User: What is the starting design, and how does it sit on its target?

The target, a DUF6538 domain-containing protein from Devosia: MIHQRGPVFWFCKSVPVDLVDRLGHSDIRRSLRTSNARVARQRAWTLVLLVEDAFAVLRDEGLSPGARDALSAVLDHVMDDFDRKGSQWSSS

The starting nanobody: QVQLVESGGGLVRTGGSLRLSCAASGSDFDMALAKWYRQAPGLQREWIATIASGDAVIYASSVEGRFTGSRENEETVYLYLNNLEPEDTAVYYCEVLDFNSQQSYWGQGTQVTVSS

The two are predicted to dock like this:
Amino acid sequence: MIHQRGPVFWFCKSVPVDLVDRLGHSDIRRSLRTSNARVARQRAWTLVLLVEDAFAVLRDEGLSPGARDALSAVLDHVMDDFDRKGSQWSSS
Amino acid sequence: QVQLVESGGGLVRTGGSLRLSCAASGSDFDMALAKWYRQAPGLQREWIATIASGDAVIYASSVEGRFTGSRENEETVYLYLNNLEPEDTAVYYCEVLDFNSQQSYWGQGTQVTVSS
């Protein structure tokens, strides 16, 4: 689920084989943008829950056009919010 | 402890709209995600939306295009229900997930009734 790659932890989640063709990827990878393992686990936990809900939608009626792009956009927004919260802690 | 207050349910005509709200607060609470569910009489509880930070929302196919979720601040989420149909009649539940405790908390639900 998570591993350290250079100075920060990374999230990695395998895409179920039935969804690989729809998403165009065999896994989902995102930097967790932290070197703190506790924070990394919290962020990964959030991403797992979000991705599992996205997988459920993809299975239900299949893809709306752009579902692949929509998931990527949602993940990117969540990553930006992690950075914003991290900055609040580091700004003291 | 996280405290949840759900509101906004009620009786509305077919084609009408409602805004549901879910307010969460507590010491050290830091909302990771909020989710909306509904349960009609005699049916299983149905997931309908997951709201991450900002305007990042994933919807169930059954409500996409009619319902809009948003998160206005760190403690309050909304679900806008538009073009309501009698089939949308259910108790609507909010689940919030706390970063700090890594636990989920549930409200008691709010009744939405859509009449023809």

Model: Every structure and binding effect here is a computed prediction, not a measurement. Numbering is sequential along each chain, not by an antibody scheme.

The nanobody lies against a mostly helical surface. Its K35 forms a salt bridge with target D53, which also accepts a hydrogen bond from binder T50. Nearby, binder L33 rests against target T46 and L49, and binder I58 against target L50 and A54. In CDR3, L97, F99 and Q102 cover the area around target Q42 and W45.

User: Should D98E be considered a gain-of-binding edit?

Model: No, predicted binding is about level. Either acid at this CDR3 position only grazes target W45, so the extra length seems to offer little, and binder F99 loses touch with target F82. The starting sequence remains the working design.

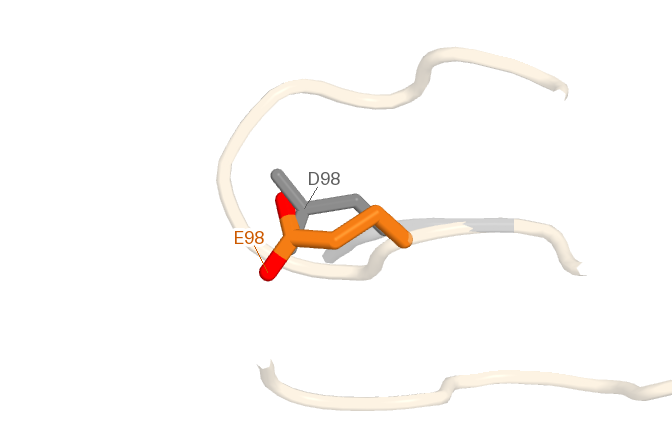
D98E, with no target residue near enough to draw; close-ups show old side chains in gray, new ones in orange and target residues in blue. Throughout, dashed lines are the polar contacts of just the one model drawn; the text follows the consensus of the predictions, so the two can differ.

User: Assume F99W and Q102M are introduced together. Is binding predicted to drop?

Model: No, it's predicted to rise. Binder W99 keeps the contacts with target Q42, R43 and F82 and adds T46 and K85, though the backbone hydrogen bond to Q42 goes. Binder M102 keeps target Q42 but leaves W45. The larger ring plausibly covers more surface, but neither edit can be credited alone. Both enter the working design.

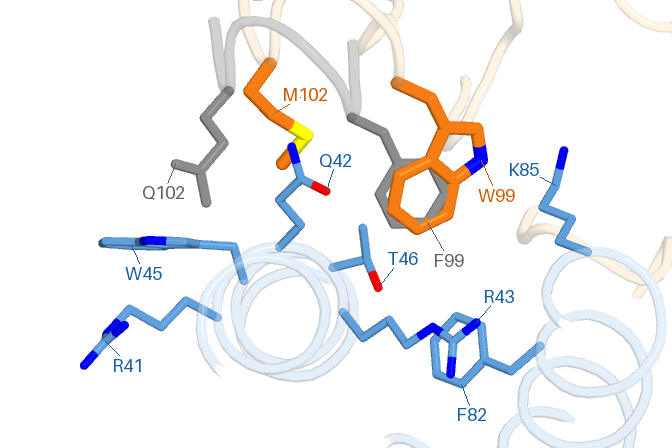
F99W and Q102M among target Q42, R43, W45, T46, F82 and K85.

User: Does K35H with M102E reduce binding?

Model: Yes, predicted binding falls sharply, and no reliable bound arrangement emerges. Histidine is shorter than lysine and mostly neutral, so it probably cannot replace the salt bridge to target D53. Glutamate also puts a charge where methionine meets target Q42. Either could be responsible, and both are dropped.

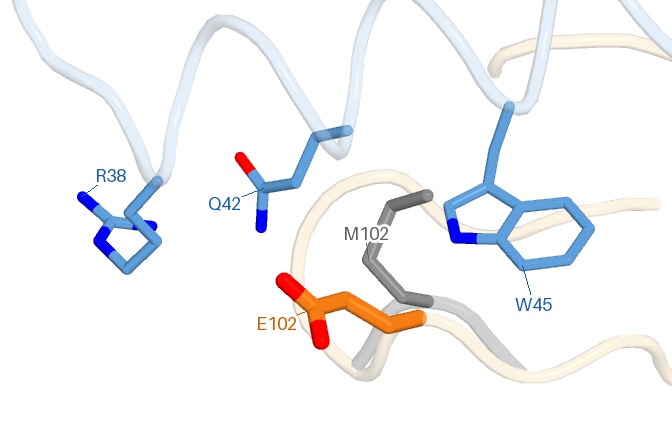
M102E laid onto the earlier pose, near target R38, Q42 and W45.

User: Is the effect of L33I on affinity positive, negative or null?

Model: Negative, in the prediction. Isoleucine in this CDR1 position keeps target T46 and L49 and adds L50, but binder R71 now sits near the like charge of target K85. That repulsion or the different branching may matter, though the contacts don't settle it. L33 stays.

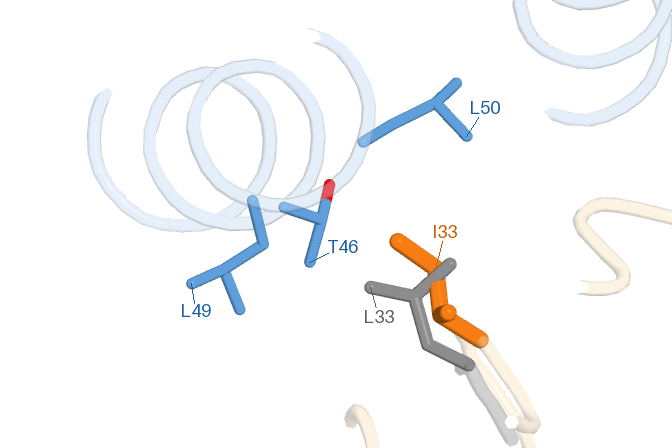
L33I beside target T46, L49 and L50.

User: Does S53Y count as a gain-of-binding edit?

Model: No, it is predicted to lose binding. In CDR2, serine here only brushes target H77, V78 and D81, while tyrosine presses against D81, F82 and K85. Meanwhile binder A56 loses target V74, so the bulky ring may be nudging the loop away. S53 stays.

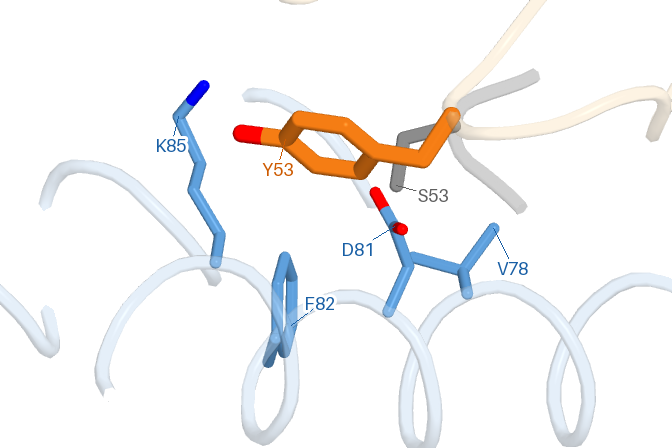
S53Y near target V78, D81, F82 and K85.

User: Suppose L97Y is introduced. Is binding expected to drop?

Model: No, it's expected to rise. Leucine in this CDR3 position hardly reaches target T46 and L49, whereas tyrosine lies against W45 and L49, an aromatic and greasy patch that plausibly suits a ring. Binder A32 also meets target W45, and binder W99 trades contact with target R43 and T46 for a hydrogen bond to the Q42 backbone. Y97 joins the working design.

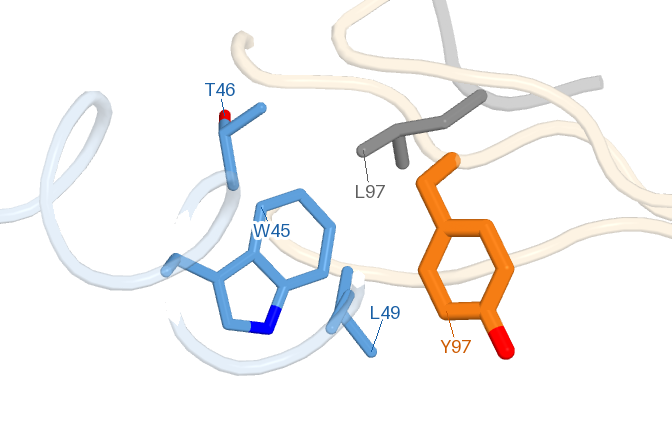
L97Y with target W45, T46 and L49.

User: Does D55T reduce binding?

Model: No, predicted binding holds. This CDR2 position goes from skimming target H77 to touching it and forming a backbone hydrogen bond, while binder M102 loses target R41. The new contacts bring no clear benefit, so D55 stays.

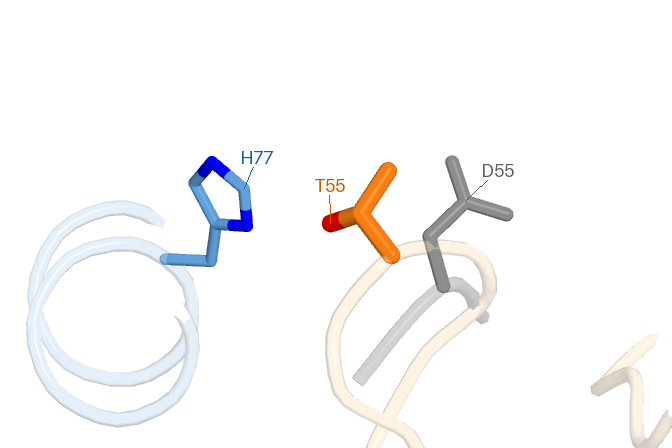
D55T next to target H77.

User: Is the effect of A52R with Y97F positive, negative or null?

Model: Strongly negative, as modelled, and the complex no longer settles convincingly. Binder A52 tucks against target L50, in a hydrophobic area where a long, charged arginine probably fits badly. Phenylalanine removes the hydroxyl from the ring facing target W45 and L49. The effects can't be separated, and neither edit is kept.

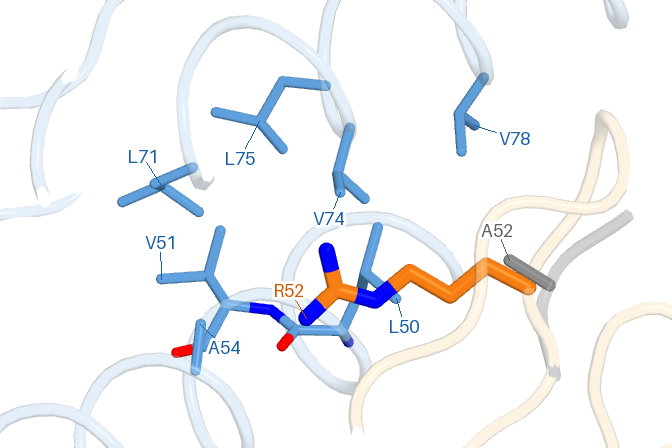
A52R laid onto the earlier pose, among target L50, V51, A54, V74 and V78.

User: Should D55N be considered a gain-of-binding edit?

Model: No, it is neutral in the prediction. Aspartate has only a glancing contact with target H77, and asparagine has no lasting one. As with threonine, removing the charge seems unimportant. The working design is unchanged.

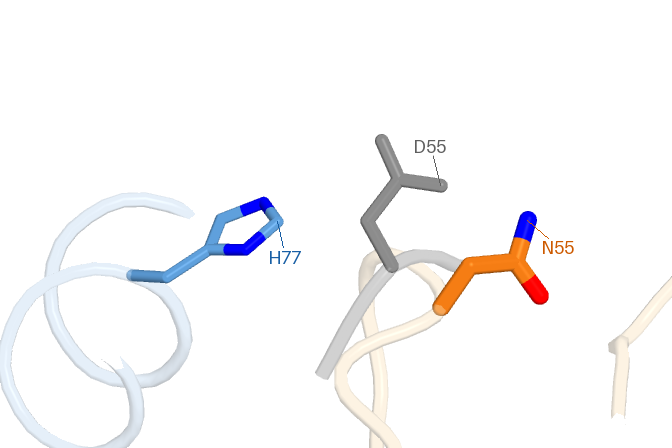
D55N near target H77.

User: Assume K35L is introduced. Is binding predicted to drop?

Model: Yes, steeply, and no dependable pose remains. Leucine cannot form the salt bridge and would leave target D53 facing a greasy side chain. This single edit suggests the charge pair is an anchor, and that losing K35 could explain the earlier result with histidine. K35 stays.

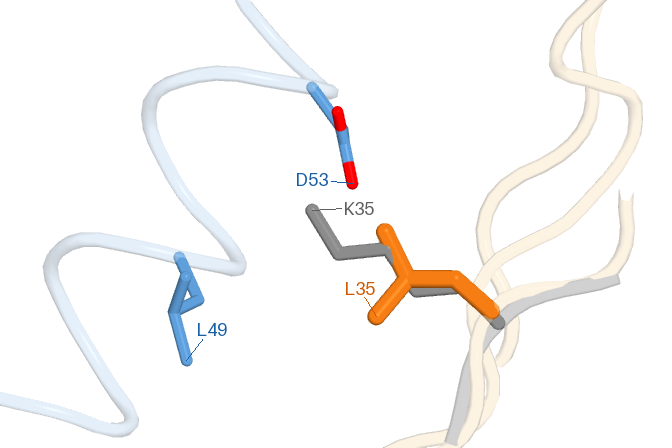
K35L laid onto the earlier pose, beside target L49 and D53.

User: Does I58G reduce binding?

Model: Yes, the predicted loss is large. Isoleucine in CDR2 covers target L50 and A54, and glycine has no side chain to do so. The pose shifts, with binder A32, W47 and A52 losing contacts too, which suggests I58 helps seat the whole nanobody. It stays.

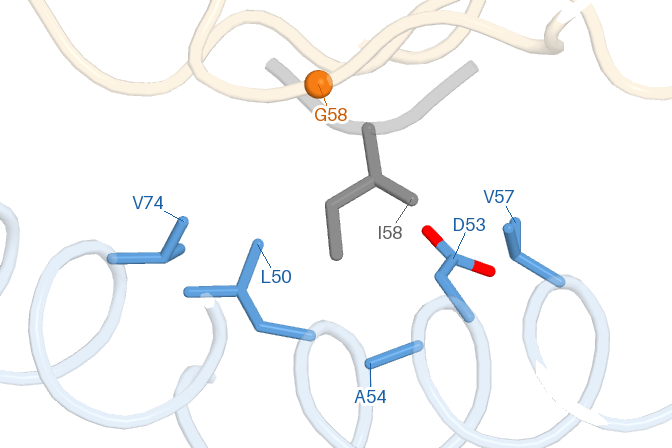
I58G opposite target L50, D53, A54 and V57.

User: Is the effect of S53G with D55W positive, negative or null?

Model: Predicted to be about null. In the working design, binder S53 now hydrogen-bonds to target D81. Glycine gives that up, and tryptophan at 55 only brushes target H77, as aspartate does. Both positions seem peripheral, although the edits could offset each other. Neither is kept.

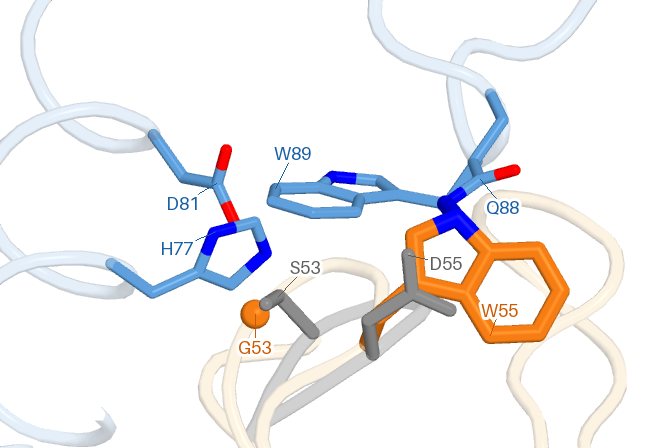
S53G and D55W near target H77, D81 and W89.

User: Would I58N be a gain-of-binding edit?

Model: No, it is predicted to lose heavily, with no trustworthy placement on the target. Asparagine is close to isoleucine in size but polar, a poor match for target L50 and A54. Together with glycine, this points to a need for hydrophobic bulk. I58 stays.

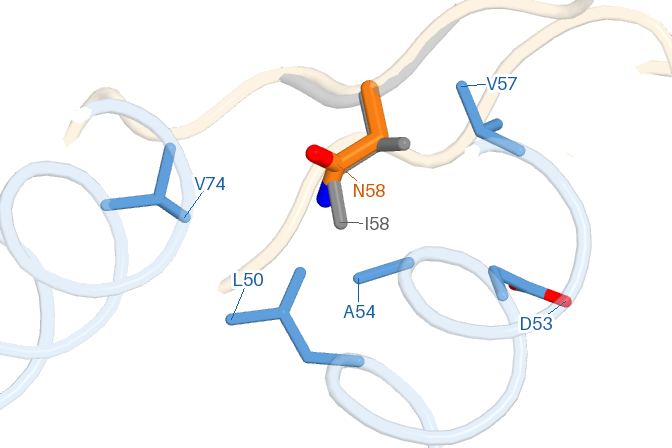
I58N laid onto the earlier pose, facing target L50, D53, A54 and V57.

User: If G54S is introduced, is binding predicted to drop?

Model: No, it's predicted to rise. Glycine grazes target D81 and serine makes no persistent contact, so direct contacts don't explain the gain. Elsewhere, binder W47 gains a hydrogen bond to target D53, binder L33 moves from target T46 to L50, and binder R71 leaves the like-charged target K85. Serine may steady CDR2, but that is a guess. S54 joins the working design.

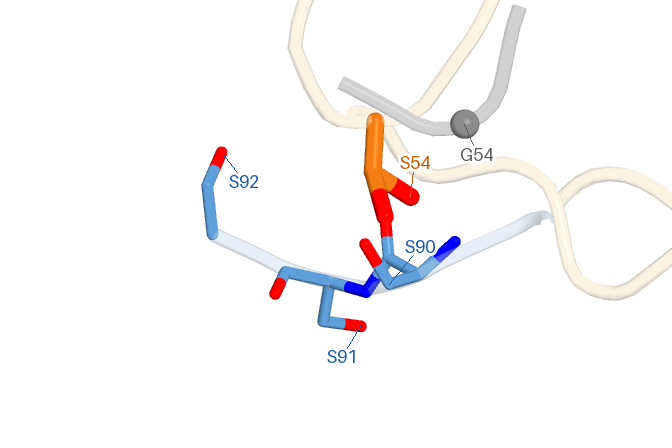
G54S with target S90, S91 and S92.

User: Does going back with Y97L reduce binding?

Model: Yes, it reduces predicted binding. Leucine keeps target L49 but loses W45, and binder W47 gives up its hydrogen bond to target D53. This supports the idea that the ring helps by reaching W45. Y97 stays.

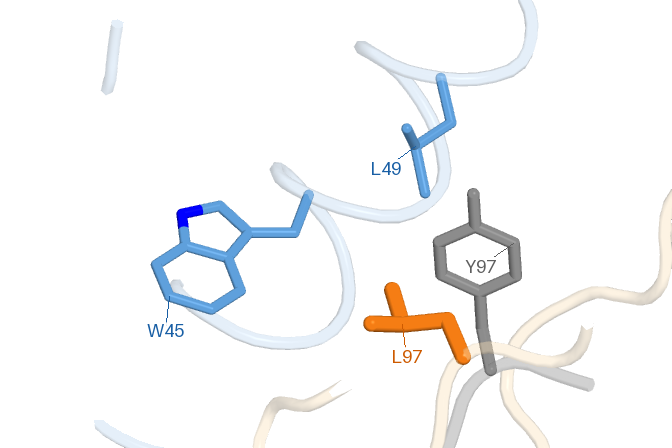
Y97L beside target W45 and L49.

User: Is the effect of D30S with M102P positive, negative or null?

Model: Strongly negative, by prediction. Neither residue at binder position 30 holds a steady contact here. Methionine at 102 touches target Q42 and W45, proline only W45, and hydrogen bonds from binder W47 and S61 to target D53 and D60 disappear. Proline may distort CDR3, though D30S can't be cleared. Both are discarded.

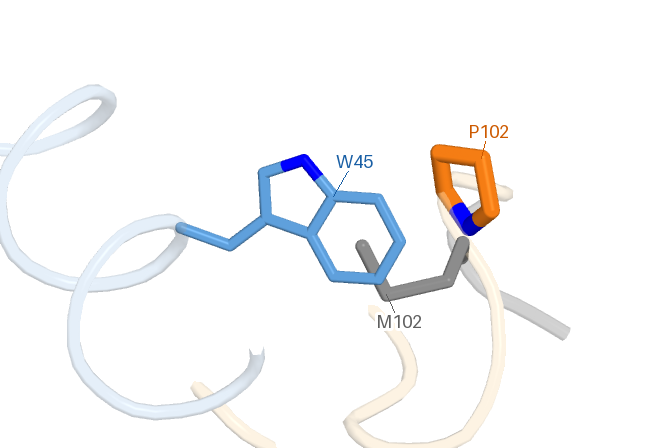
M102P by target W45, with the old binder laid onto the new pose.

User: Should A52M with N100L be considered a gain-of-binding variant?

Model: No, predicted binding falls sharply and the pose becomes uncertain. Binder N100 only skims target R38 and Q42, while binder A52 sits against target L50. Methionine is hydrophobic but much larger, so crowding is plausible, as with arginine. Neither enlargement is tested alone, however. Both edits are dropped.

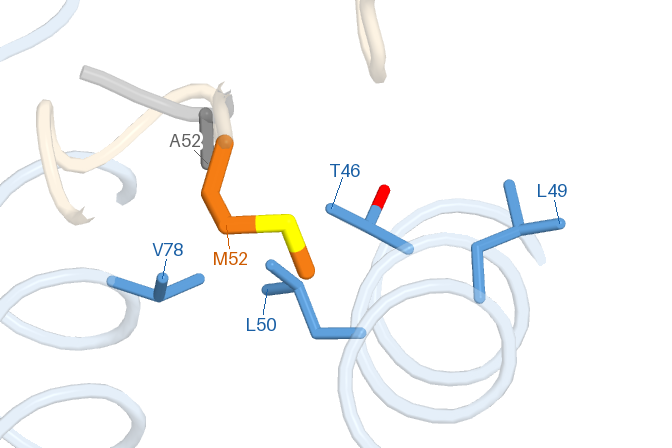
A52M laid onto the earlier pose, among target T46, L49, L50 and V78.

User: Assume I58G is introduced now that S54 is present. Is binding predicted to drop?

Model: Yes, sharply again. Isoleucine's contacts with target L50, D53 and A54 vanish. A salt bridge appears between binder E74 and target K85, but apparently cannot make up for the lost packing. I58 stays.

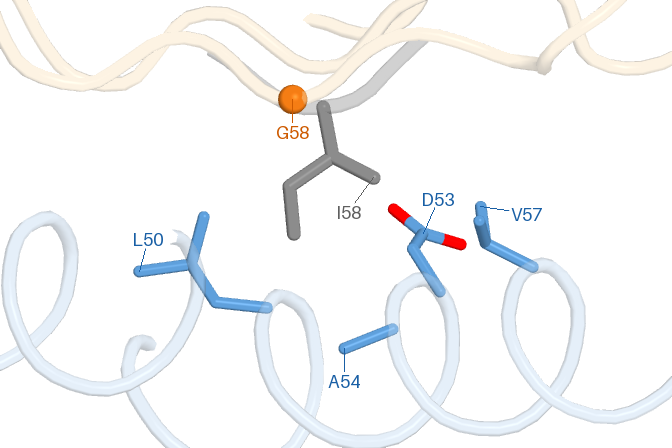
I58G across from target L50, D53, A54 and V57.

User: Which design comes out best overall?

Model: The one carrying G54S, L97Y, F99W and Q102M. It is predicted to bind far better than the start, with moderate confidence in the modelled interface.

Its sequence: QVQLVESGGGLVRTGGSLRLSCAASGSDFDMALAKWYRQAPGLQREWIATIASSDAVIYASSVEGRFTGSRENEETVYLYLNNLEPEDTAVYYCEVYDWNSMQSYWGQGTQVTVSS

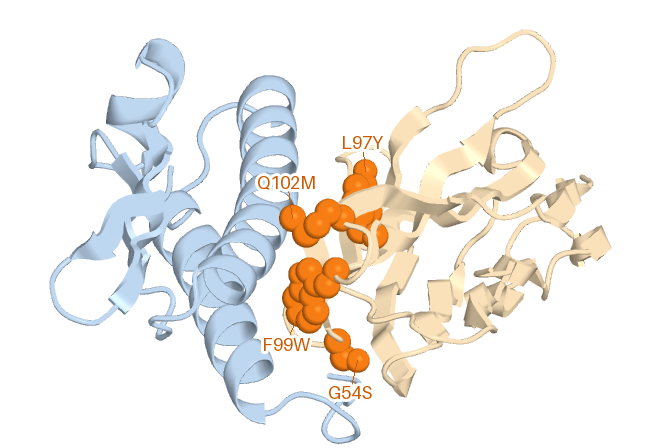
The final complex, with the target in pale blue, the binder in pale orange and side chains that differ from the start as orange spheres.

User: What does this target want from a binder?

Model: The predictions favor two anchors: a lysine at binder position 35 to pair with target D53, supported by hydrogen bonds from binder W47 and T50, and a hydrophobic isoleucine at 58 over target L50 and A54. In CDR3 they favor tyrosine at 97 against target W45 and L49, plus the W99 and M102 pair around target Q42 and W45. They also prefer leucine at binder 33 and serine at 54, for less clear reasons, while position 55 is tolerant.

They argue against removing the charge at 35, putting glycine or a polar residue at 58, and placing tyrosine at 53. Large side chains at 52 and proline or glutamate at 102 also look risky, although that evidence comes only from paired edits.